# Fitting an antibody to a charged face of PaaD

How can an antibody grip a surface where acidic and basic side chains lie interspersed with hydrophobic ones? A charge that suits one neighbor may repel the next, and burying a polar group means stripping away its water. That is the problem on this face of strands and loops in the phenylacetic acid degradation protein PaaD, from the TACK group. All structures and outcomes here are model predictions, untested by experiment.

Target sequence: MSGDGELKRLFDKFSQDPYCRLLGIRLLELKRGYSKVALRVTEDMLNFHGVAHGGLILSVADAAFAAASNSHNRVAIALNININYRRPVRAGEELVAEAFEESLGRTTALYRVVVRDSAGNVVAICEGLAYRRDEPVVS

Starting antibody Fv: VH: QVQLQQSDAELVKPGASVKISCKASGYTFILDSMHWAKQKPEQGLEWIGYITTFNLDAKYNEKFKGKATLTADKSSSTAYMQLNSLTSEDSAVYFCKRLSLQHWGQGTTLTVSS VL: DIQMTQSPASLSVSVGETVTITCRASENIDIYLAWYQQKQGKSPQLLVYAISRLADGVPSRFSGSGSGTQYSLKINSLQSEDFGSYYCQHHDYNDETFGGGTRLEIK

Predicted starting complex, target first:
Amino acid sequence: MSGDGELKRLFDKFSQDPYCRLLGIRLLELKRGYSKVALRVTEDMLNFHGVAHGGLILSVADAAFAAASNSHNRVAIALNININYRRPVRAGEELVAEAFEESLGRTTALYRVVVRDSAGNVVAICEGLAYRRDEPVVS
Amino acid sequence: QVQLQQSDAELVKPGASVKISCKASGYTFILDSMHWAKQKPEQGLEWIGYITTFNLDAKYNEKFKGKATLTADKSSSTAYMQLNSLTSEDSAVYFCKRLSLQHWGQGTTLTVSS
Amino acid sequence: DIQMTQSPASLSVSVGETVTITCRASENIDIYLAWYQQKQGKSPQLLVYAISRLADGVPSRFSGSGSGTQYSLKINSLQSEDFGSYYCQHHDYNDETFGGGTRLEIK
Repeated sequence: MSGDGELKRLFDKFSQDPYCRLLGIRLLELKRGYSKVALRVTEDMLNFHGVAHGGLILSVADAAFAAASNSHNRVAIALNININYRRPVRAGEELVAEAFEESLGRTTALYRVVVRDSAGNVVAICEGLAYRRDEPVVS
Repeated sequence: QVQLQQSDAELVKPGASVKISCKASGYTFILDSMHWAKQKPEQGLEWIGYITTFNLDAKYNEKFKGKATLTADKSSSTAYMQLNSLTSEDSAVYFCKRLSLQHWGQGTTLTVSS
Repeated sequence: DIQMTQSPASLSVSVGETVTITCRASENIDIYLAWYQQKQGKSPQLLVYAISRLADGVPSRFSGSGSGTQYSLKINSLQSEDFGSYYCQHHDYNDETFGGGTRLEIK
């Protein structure tokens, strides 16, 4: 299995993620241990204060984490994700999340996720811990 | 608090190469891409390209492929742009900037003169 | 490649006037439009992003508007510190293109 062909199949598989499709989260880039995703915030995604719901921002961060943690073609399952919110976001703005692999072990891996708005301001910072299984994500 | 400190002005001869540095502080270097732009006197800004400092991949404006080479050193939080085969058309101020739109370096003036 | 056409190239106005600078994109650029101010000898400073959102610390006399391929920066009640150059920028995740700039001078 070539590395380029495998990564393309992983990209295509993640791009069909049902939850990401439901929310409109788009995978922009995938490399080993790295991902970038984006989402346009709609009026339906706001909390009662009129800014993007914290759960929505977490969902965008989780999508980046999931793509990056599965990028080695070993099934990776989230064990923990934490999030610290730094800036509100309004409807019509773009959320962009990047996941960076901080540590890759045999059975666990640690990721840092940064979520930014359209100007590149940090909206949230996350850390995700993944459990790595031996089965492939794609054949 | 965020600072992008560029190397000093350069005066060089045609045909030479130069390497401009951009030292970053006040943020986590590998979590943001570094972009570069060119500004000739009394002219507009031209985007040159960027380097993703996490994985050191670079992308270039087609106009600058072969002219510019972007690199970075994670341990020193420094990005570099090398310009090759210099001509008078390369005389300009060169800026580094983050993906974050608010943070620009102070600029490095390059003068190519015989 | 997306091209940004900015007008006017220069504008001579007095303190207290209202000015509008325009920028036209070669194709629809959605919300990926920013405006910068640059003082002579300085680096550009962000004024507006996502078409109409003011950057931190930018006075409310600045406003951005537009959609599709047509965008504007408006400066109400011009102040002496507002003279300088202004640039529009298309920016997406990986690509950037600047307009040709507008020099705003004291009449």

Residues are numbered sequentially along each chain, not by an antibody numbering scheme. Each design is built on and compared with the template, the best design so far.

## Heavy-chain T53V

Problem: Heavy-chain T53, in CDR-H2, has no steady contact with the target. Does replacing its hydroxyl with a methyl matter?

Solution: The mutation is favored by the calculation and enters the template. V53 makes no steady contact either, and light-chain Y49 stops packing against target S118. The contacts do not explain the gain; an effect on loop shape is possible.

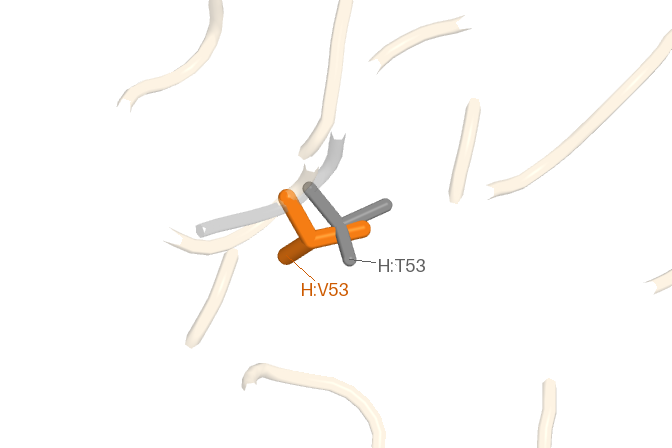
Heavy-chain T53V, with the old side chain gray and the new one orange; target residues, blue in these close-ups, are too distant to appear. These views use one predicted model apiece and draw its polar contacts as dashes; the discussion ignores those that don't recur across predictions.

## Heavy-chain F54H + light-chain D56I

Problem: Heavy-chain F54 packs against target F100 and E101, while light-chain D56 forms a salt bridge with target R87. What follows from a more polar ring and the loss of that charge?

Solution: The score is about level, so the template stays. H54 still meets target F100 and hydrogen-bonds to the E101 backbone, while I56 has no steady partner. The salt bridge may be dispensable, or the two changes may offset each other.

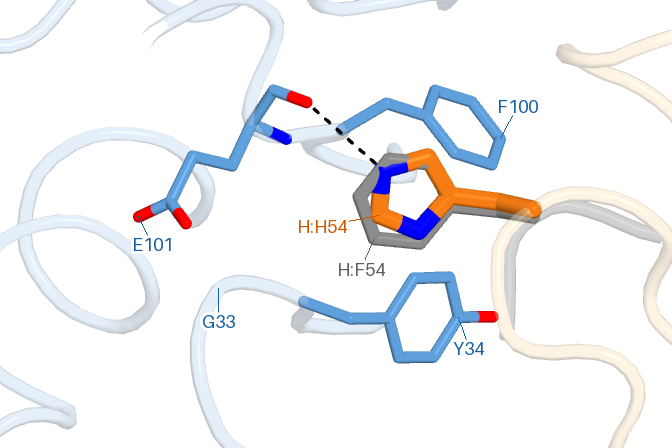
Heavy-chain F54H beside target Y34, F100 and E101.

## Heavy-chain D57T + light-chain Y49D

Problem: Heavy-chain D57 pairs with target K31 but also lies near the acidic E29. Light-chain Y49, a framework residue, rests on target A119. How does the antibody fare with threonine and aspartate there?

Solution: This design is far inferior by the score. T57 only grazes target K31, and D49 stays against A119. Light-chain R53 gains a salt bridge to target D117 but loses its hydrogen bond to the A91 backbone. Losing the K31 pairing or replacing a ring with a carboxylate could each be costly.

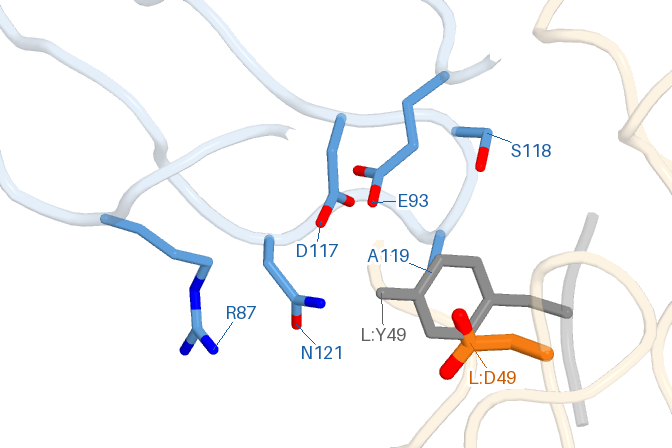
Light-chain Y49D near target D117, S118 and A119.

## Light-chain L33V

Problem: Light-chain L33, in CDR-L1, makes no steady target contact. What does shortening it do?

Solution: The calculation has no clear preference, and the template keeps leucine. V33 also stays off the target, so either hydrophobic residue seems to serve.

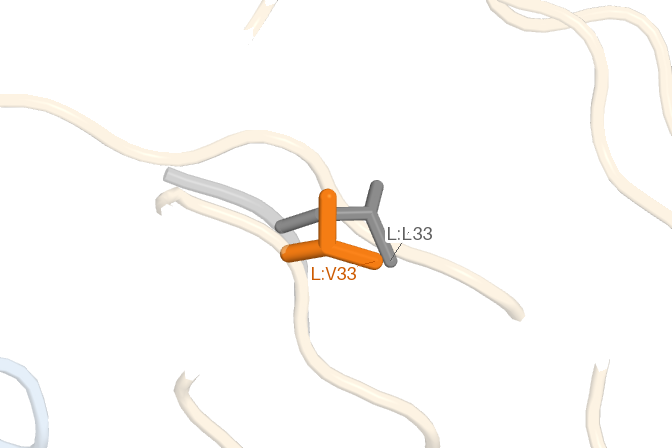
Light-chain L33V, with no target residue near enough to draw.

## Light-chain H91D

Problem: Light-chain H91, in CDR-L3, hydrogen-bonds to the backbone of target S118. Can aspartate take its place?

Solution: The calculation strongly disfavors it, and the model no longer places the antibody with confidence. Histidine may donate a hydrogen bond that a carboxylate cannot, though without a reliable structure this is conjecture.

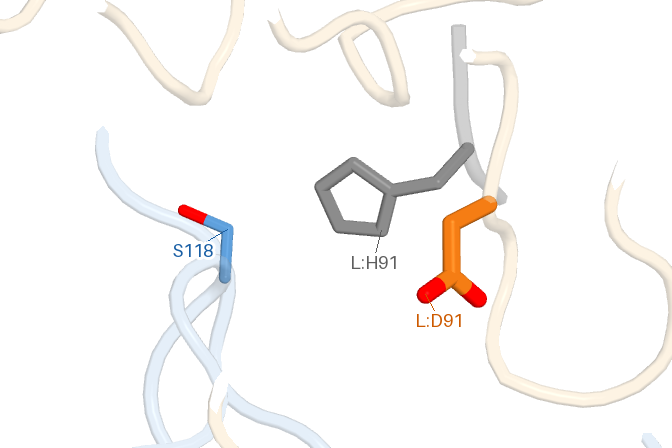
Light-chain H91D beside target S118.

## Heavy-chain L99P + light-chain Y93F

Problem: Heavy-chain L99 packs against target R116. Light-chain Y93 covers target L28, A38 and V96 and hydrogen-bonds to R26 and E94. What happens with proline in CDR-H3 and no hydroxyl on the ring?

Solution: The pair is far inferior by the score. P99 only brushes target R116, A119 and G120. F93 keeps the packing and a backbone hydrogen bond to target K36, but loses the bonds to R26 and E94. The missing hydroxyl, lost leucine packing or a constrained loop could be responsible.

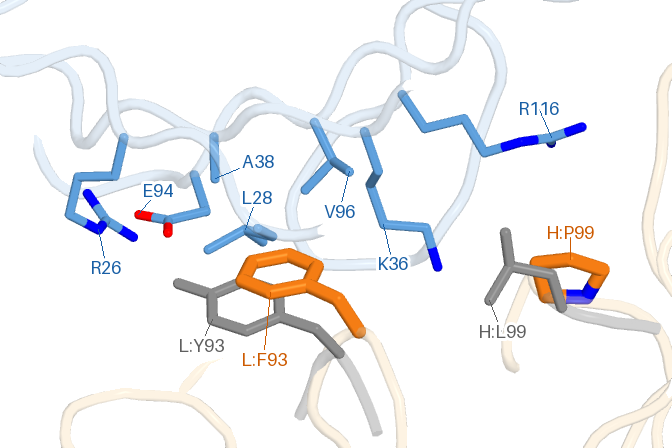
Light-chain Y93F + heavy-chain L99P, with target R26, L28, E94, V96 and R116.

## Heavy-chain F54Y + N55R

Problem: Heavy-chain F54 lies on target F100 and E101, and neighboring N55 just reaches target K31 and Y34. How do larger side chains fare?

Solution: They are disfavored by the calculation. Y54 keeps the packing and adds a hydrogen bond to the target E101 backbone. R55 packs against target K31 and Y34, bringing two positive charges together. Repulsion or crowding may outweigh the added contacts, but neither mutation is isolated.

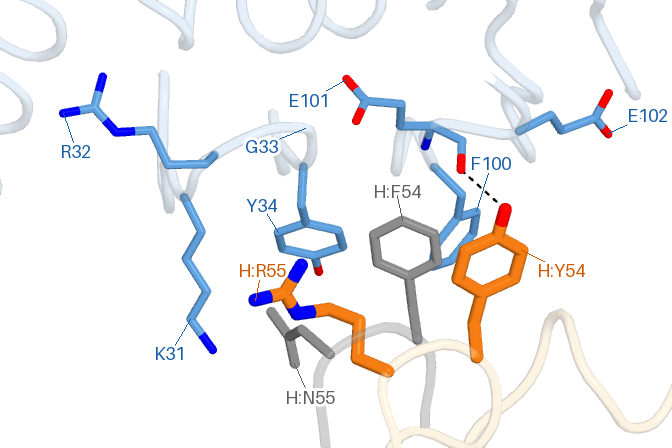
Heavy-chain F54Y + N55R near target K31, Y34, F100 and E101.

## Heavy-chain S100D

Problem: Heavy-chain S100, in CDR-H3, sits against target G120. What does a negative charge do here?

Solution: By the score, the design is inferior. D100 touches the same glycine and finds no salt bridge, so it probably gives up water without compensation.

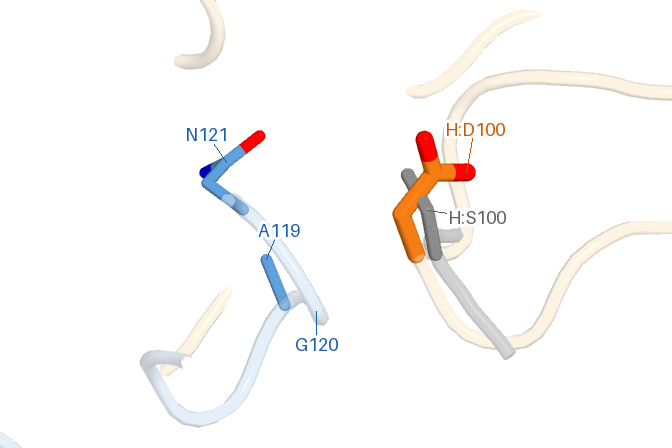
Heavy-chain S100D beside target A119, G120 and N121.

## Heavy-chain N55Q

Problem: Heavy-chain N55 makes only glancing contact with target K31 and Y34. What if its amide reaches one carbon farther?

Solution: The calculation disfavors the extension, although Q55 packs against target Y34. Both longer residues tried here add contact in inferior designs, hinting that the loop prefers compact asparagine and that charge is not the whole explanation.

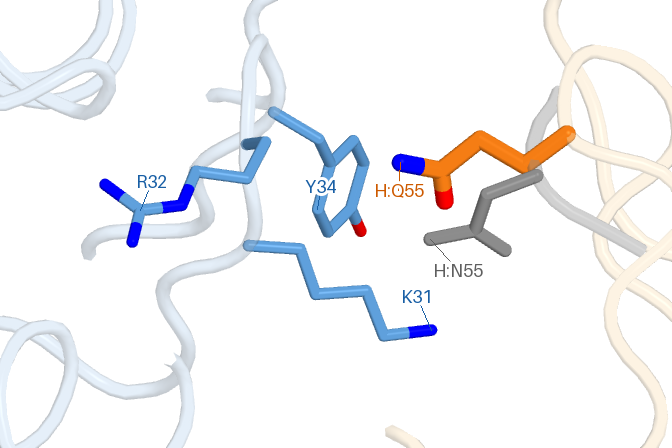
Heavy-chain N55Q near target K31 and Y34.

## Light-chain Y93D

Problem: Light-chain Y93 combines packing on target L28, A38 and V96 with hydrogen bonds to R26 and E94. Can aspartate substitute?

Solution: It is far inferior by the score, and no reliable binding arrangement emerges. Aspartate likely leaves the hydrophobic patch uncovered while bringing negative charge toward target E94. Both replacements tried here lack tyrosine's combination of ring and hydroxyl.

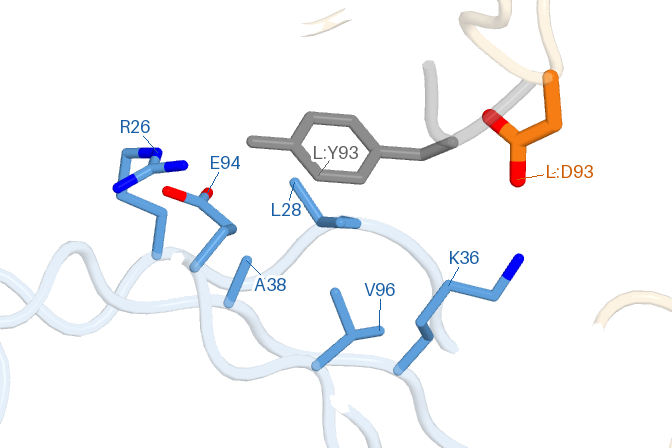
Light-chain Y93D laid onto the template's pose, with target R26, L28, A38, E94 and V96.

## Light-chain I31K

Problem: Light-chain I31, in CDR-L1, packs against target R40. How does lysine fare in that spot?

Solution: The mutation is heavily disfavored by the calculation, which cannot settle on a pose. Isoleucine can lie along arginine's hydrocarbon stem, whereas lysine would probably be repelled by its charge.

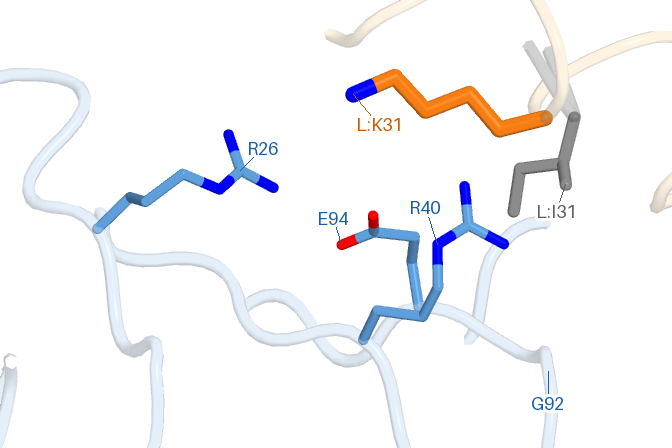
Light-chain I31K near target R26, R40 and E94.

## Heavy-chain F54Q

Problem: The ring of heavy-chain F54 contacts target F100 and E101. What does a flexible amide do instead?

Solution: The result is inferior by the score. Q54 touches target F100 but no longer E101. Heavy-chain L31 also loses target F100, while heavy-chain T52 gains it. A ring probably helps organize this patch, although the tyrosine design shows that a ring is no guarantee.

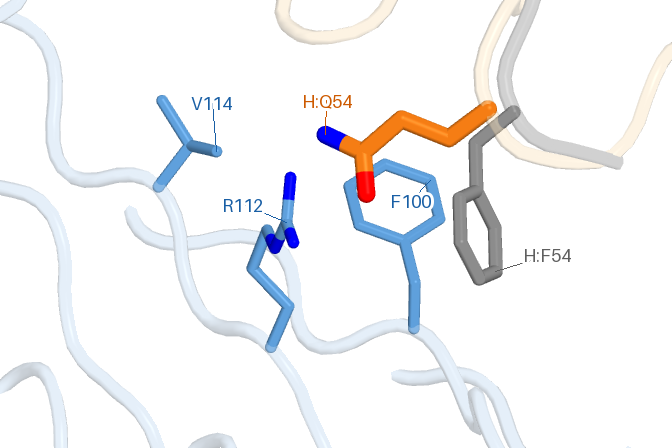
Heavy-chain F54Q, with the old binder laid onto the new pose, near target F100, R112 and V114.

## Heavy-chain T52R + light-chain Y32R + L33V + D95Y

Problem: Heavy-chain T52 grazes target Y34, and light-chain Y32 packs against and hydrogen-bonds to target E94. Light-chain L33 and D95 have no steady contacts. What do these mutations do together?

Solution: The combination is superior by the score and becomes the template. R52 forms a salt bridge with target E29 and packs against and hydrogen-bonds to Y34, despite the nearby positive K31 and K36. R32 pairs with target E94, while V33 and Y95 stay off the target. The new salt bridges are plausible contributors, but no single mutation can be credited; L33V alone made little difference.

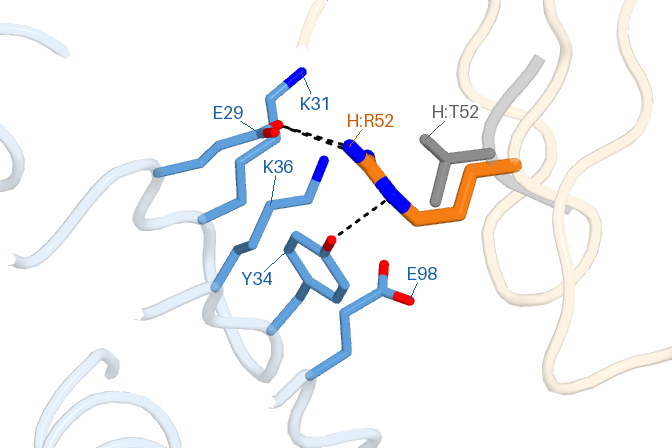
Heavy-chain T52R among target E29, K31, Y34 and K36.

## Heavy-chain R52T + light-chain R53N

Problem: Heavy-chain R52 pairs with target E29. Light-chain R53 pairs with target E93 and hydrogen-bonds to the A91 backbone. Each also lies near positive target residues. What if both arginines go?

Solution: The calculation rates the design about the same, and the template keeps both arginines. T52 packs against target Y34, and N53 hydrogen-bonds to target E93. Lost attraction may be balanced by relief from repulsion at target K31, K36 and R90.

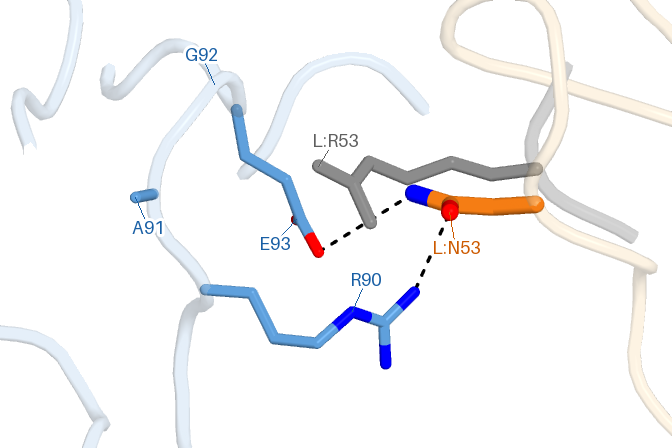
Light-chain R53N beside target R90, A91 and E93.

## Heavy-chain Y50V + light-chain E96Q

Problem: Heavy-chain Y50 only skims target E29, and light-chain E96 has no steady contact. What comes of trimming one and neutralizing the other?

Solution: The calculation favors the pair, and both are kept. Neither new residue contacts the target steadily, but heavy-chain F54 gains packing on target Y34, and light-chain Y93 regains its hydrogen bond to target R26. The benefit may be indirect, since those contacts also appeared in the preceding design without a net gain.

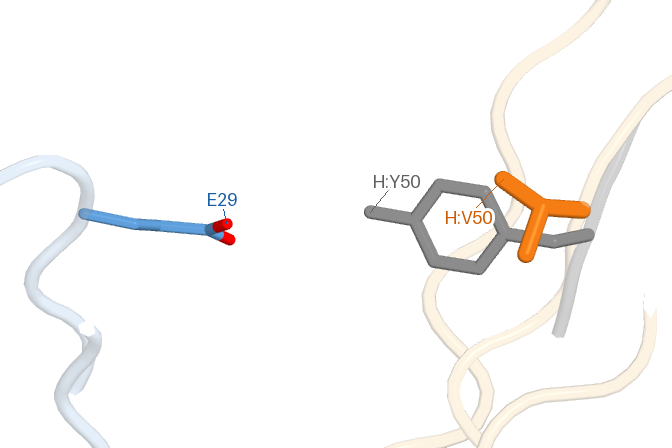
Heavy-chain Y50V near target E29.

## The resulting antibody

This last template is the best design overall, far superior to the start by the score, with a confidently predicted interface. It carries heavy-chain Y50V + T52R + T53V and light-chain Y32R + L33V + D95Y + E96Q.

Final sequence: VH: QVQLQQSDAELVKPGASVKISCKASGYTFILDSMHWAKQKPEQGLEWIGVIRVFNLDAKYNEKFKGKATLTADKSSSTAYMQLNSLTSEDSAVYFCKRLSLQHWGQGTTLTVSS VL: DIQMTQSPASLSVSVGETVTITCRASENIDIRVAWYQQKQGKSPQLLVYAISRLADGVPSRFSGSGSGTQYSLKINSLQSEDFGSYYCQHHDYNYQTFGGGTRLEIK

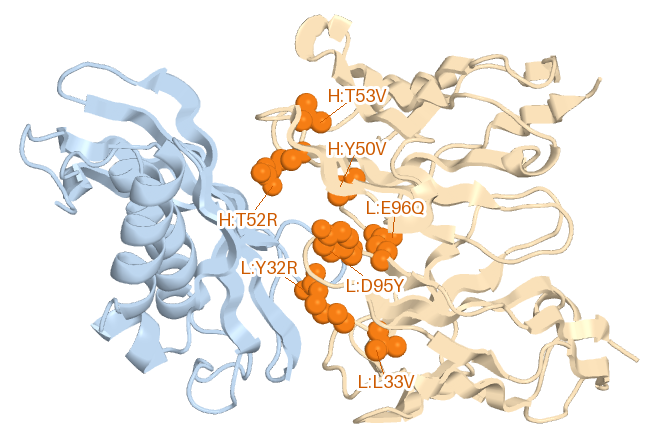
The final complex, with the target pale blue, the antibody pale orange and side chains that differ from the start as orange spheres.

## What this target wants

The predictions favor covering two hydrophobic patches. Light-chain Y93 lays its ring over target L28, A38 and V96 while hydrogen-bonding to R26 and E94. Heavy-chain L31 and an aromatic residue at heavy-chain 54 cover the region around target F100. Elsewhere, they favor hydrophobic light-chain I31 against target R40, light-chain H91, and compact, neutral heavy-chain N55 and S100.

In the final model, heavy-chain D32 and D57 pair with target R116 and K31, and light-chain D30 and R32 with target R40 and E94. The salt bridges from heavy-chain R52 and light-chain R53 and D56 appear more negotiable, though each was removed only alongside another mutation.

The predictions argue against aspartate at light-chain 91 or 93 or heavy-chain 100, lysine beside target R40, and longer side chains at heavy-chain 55. They also reward some changes that make no direct contact, so the residues behind the interface deserve attention too.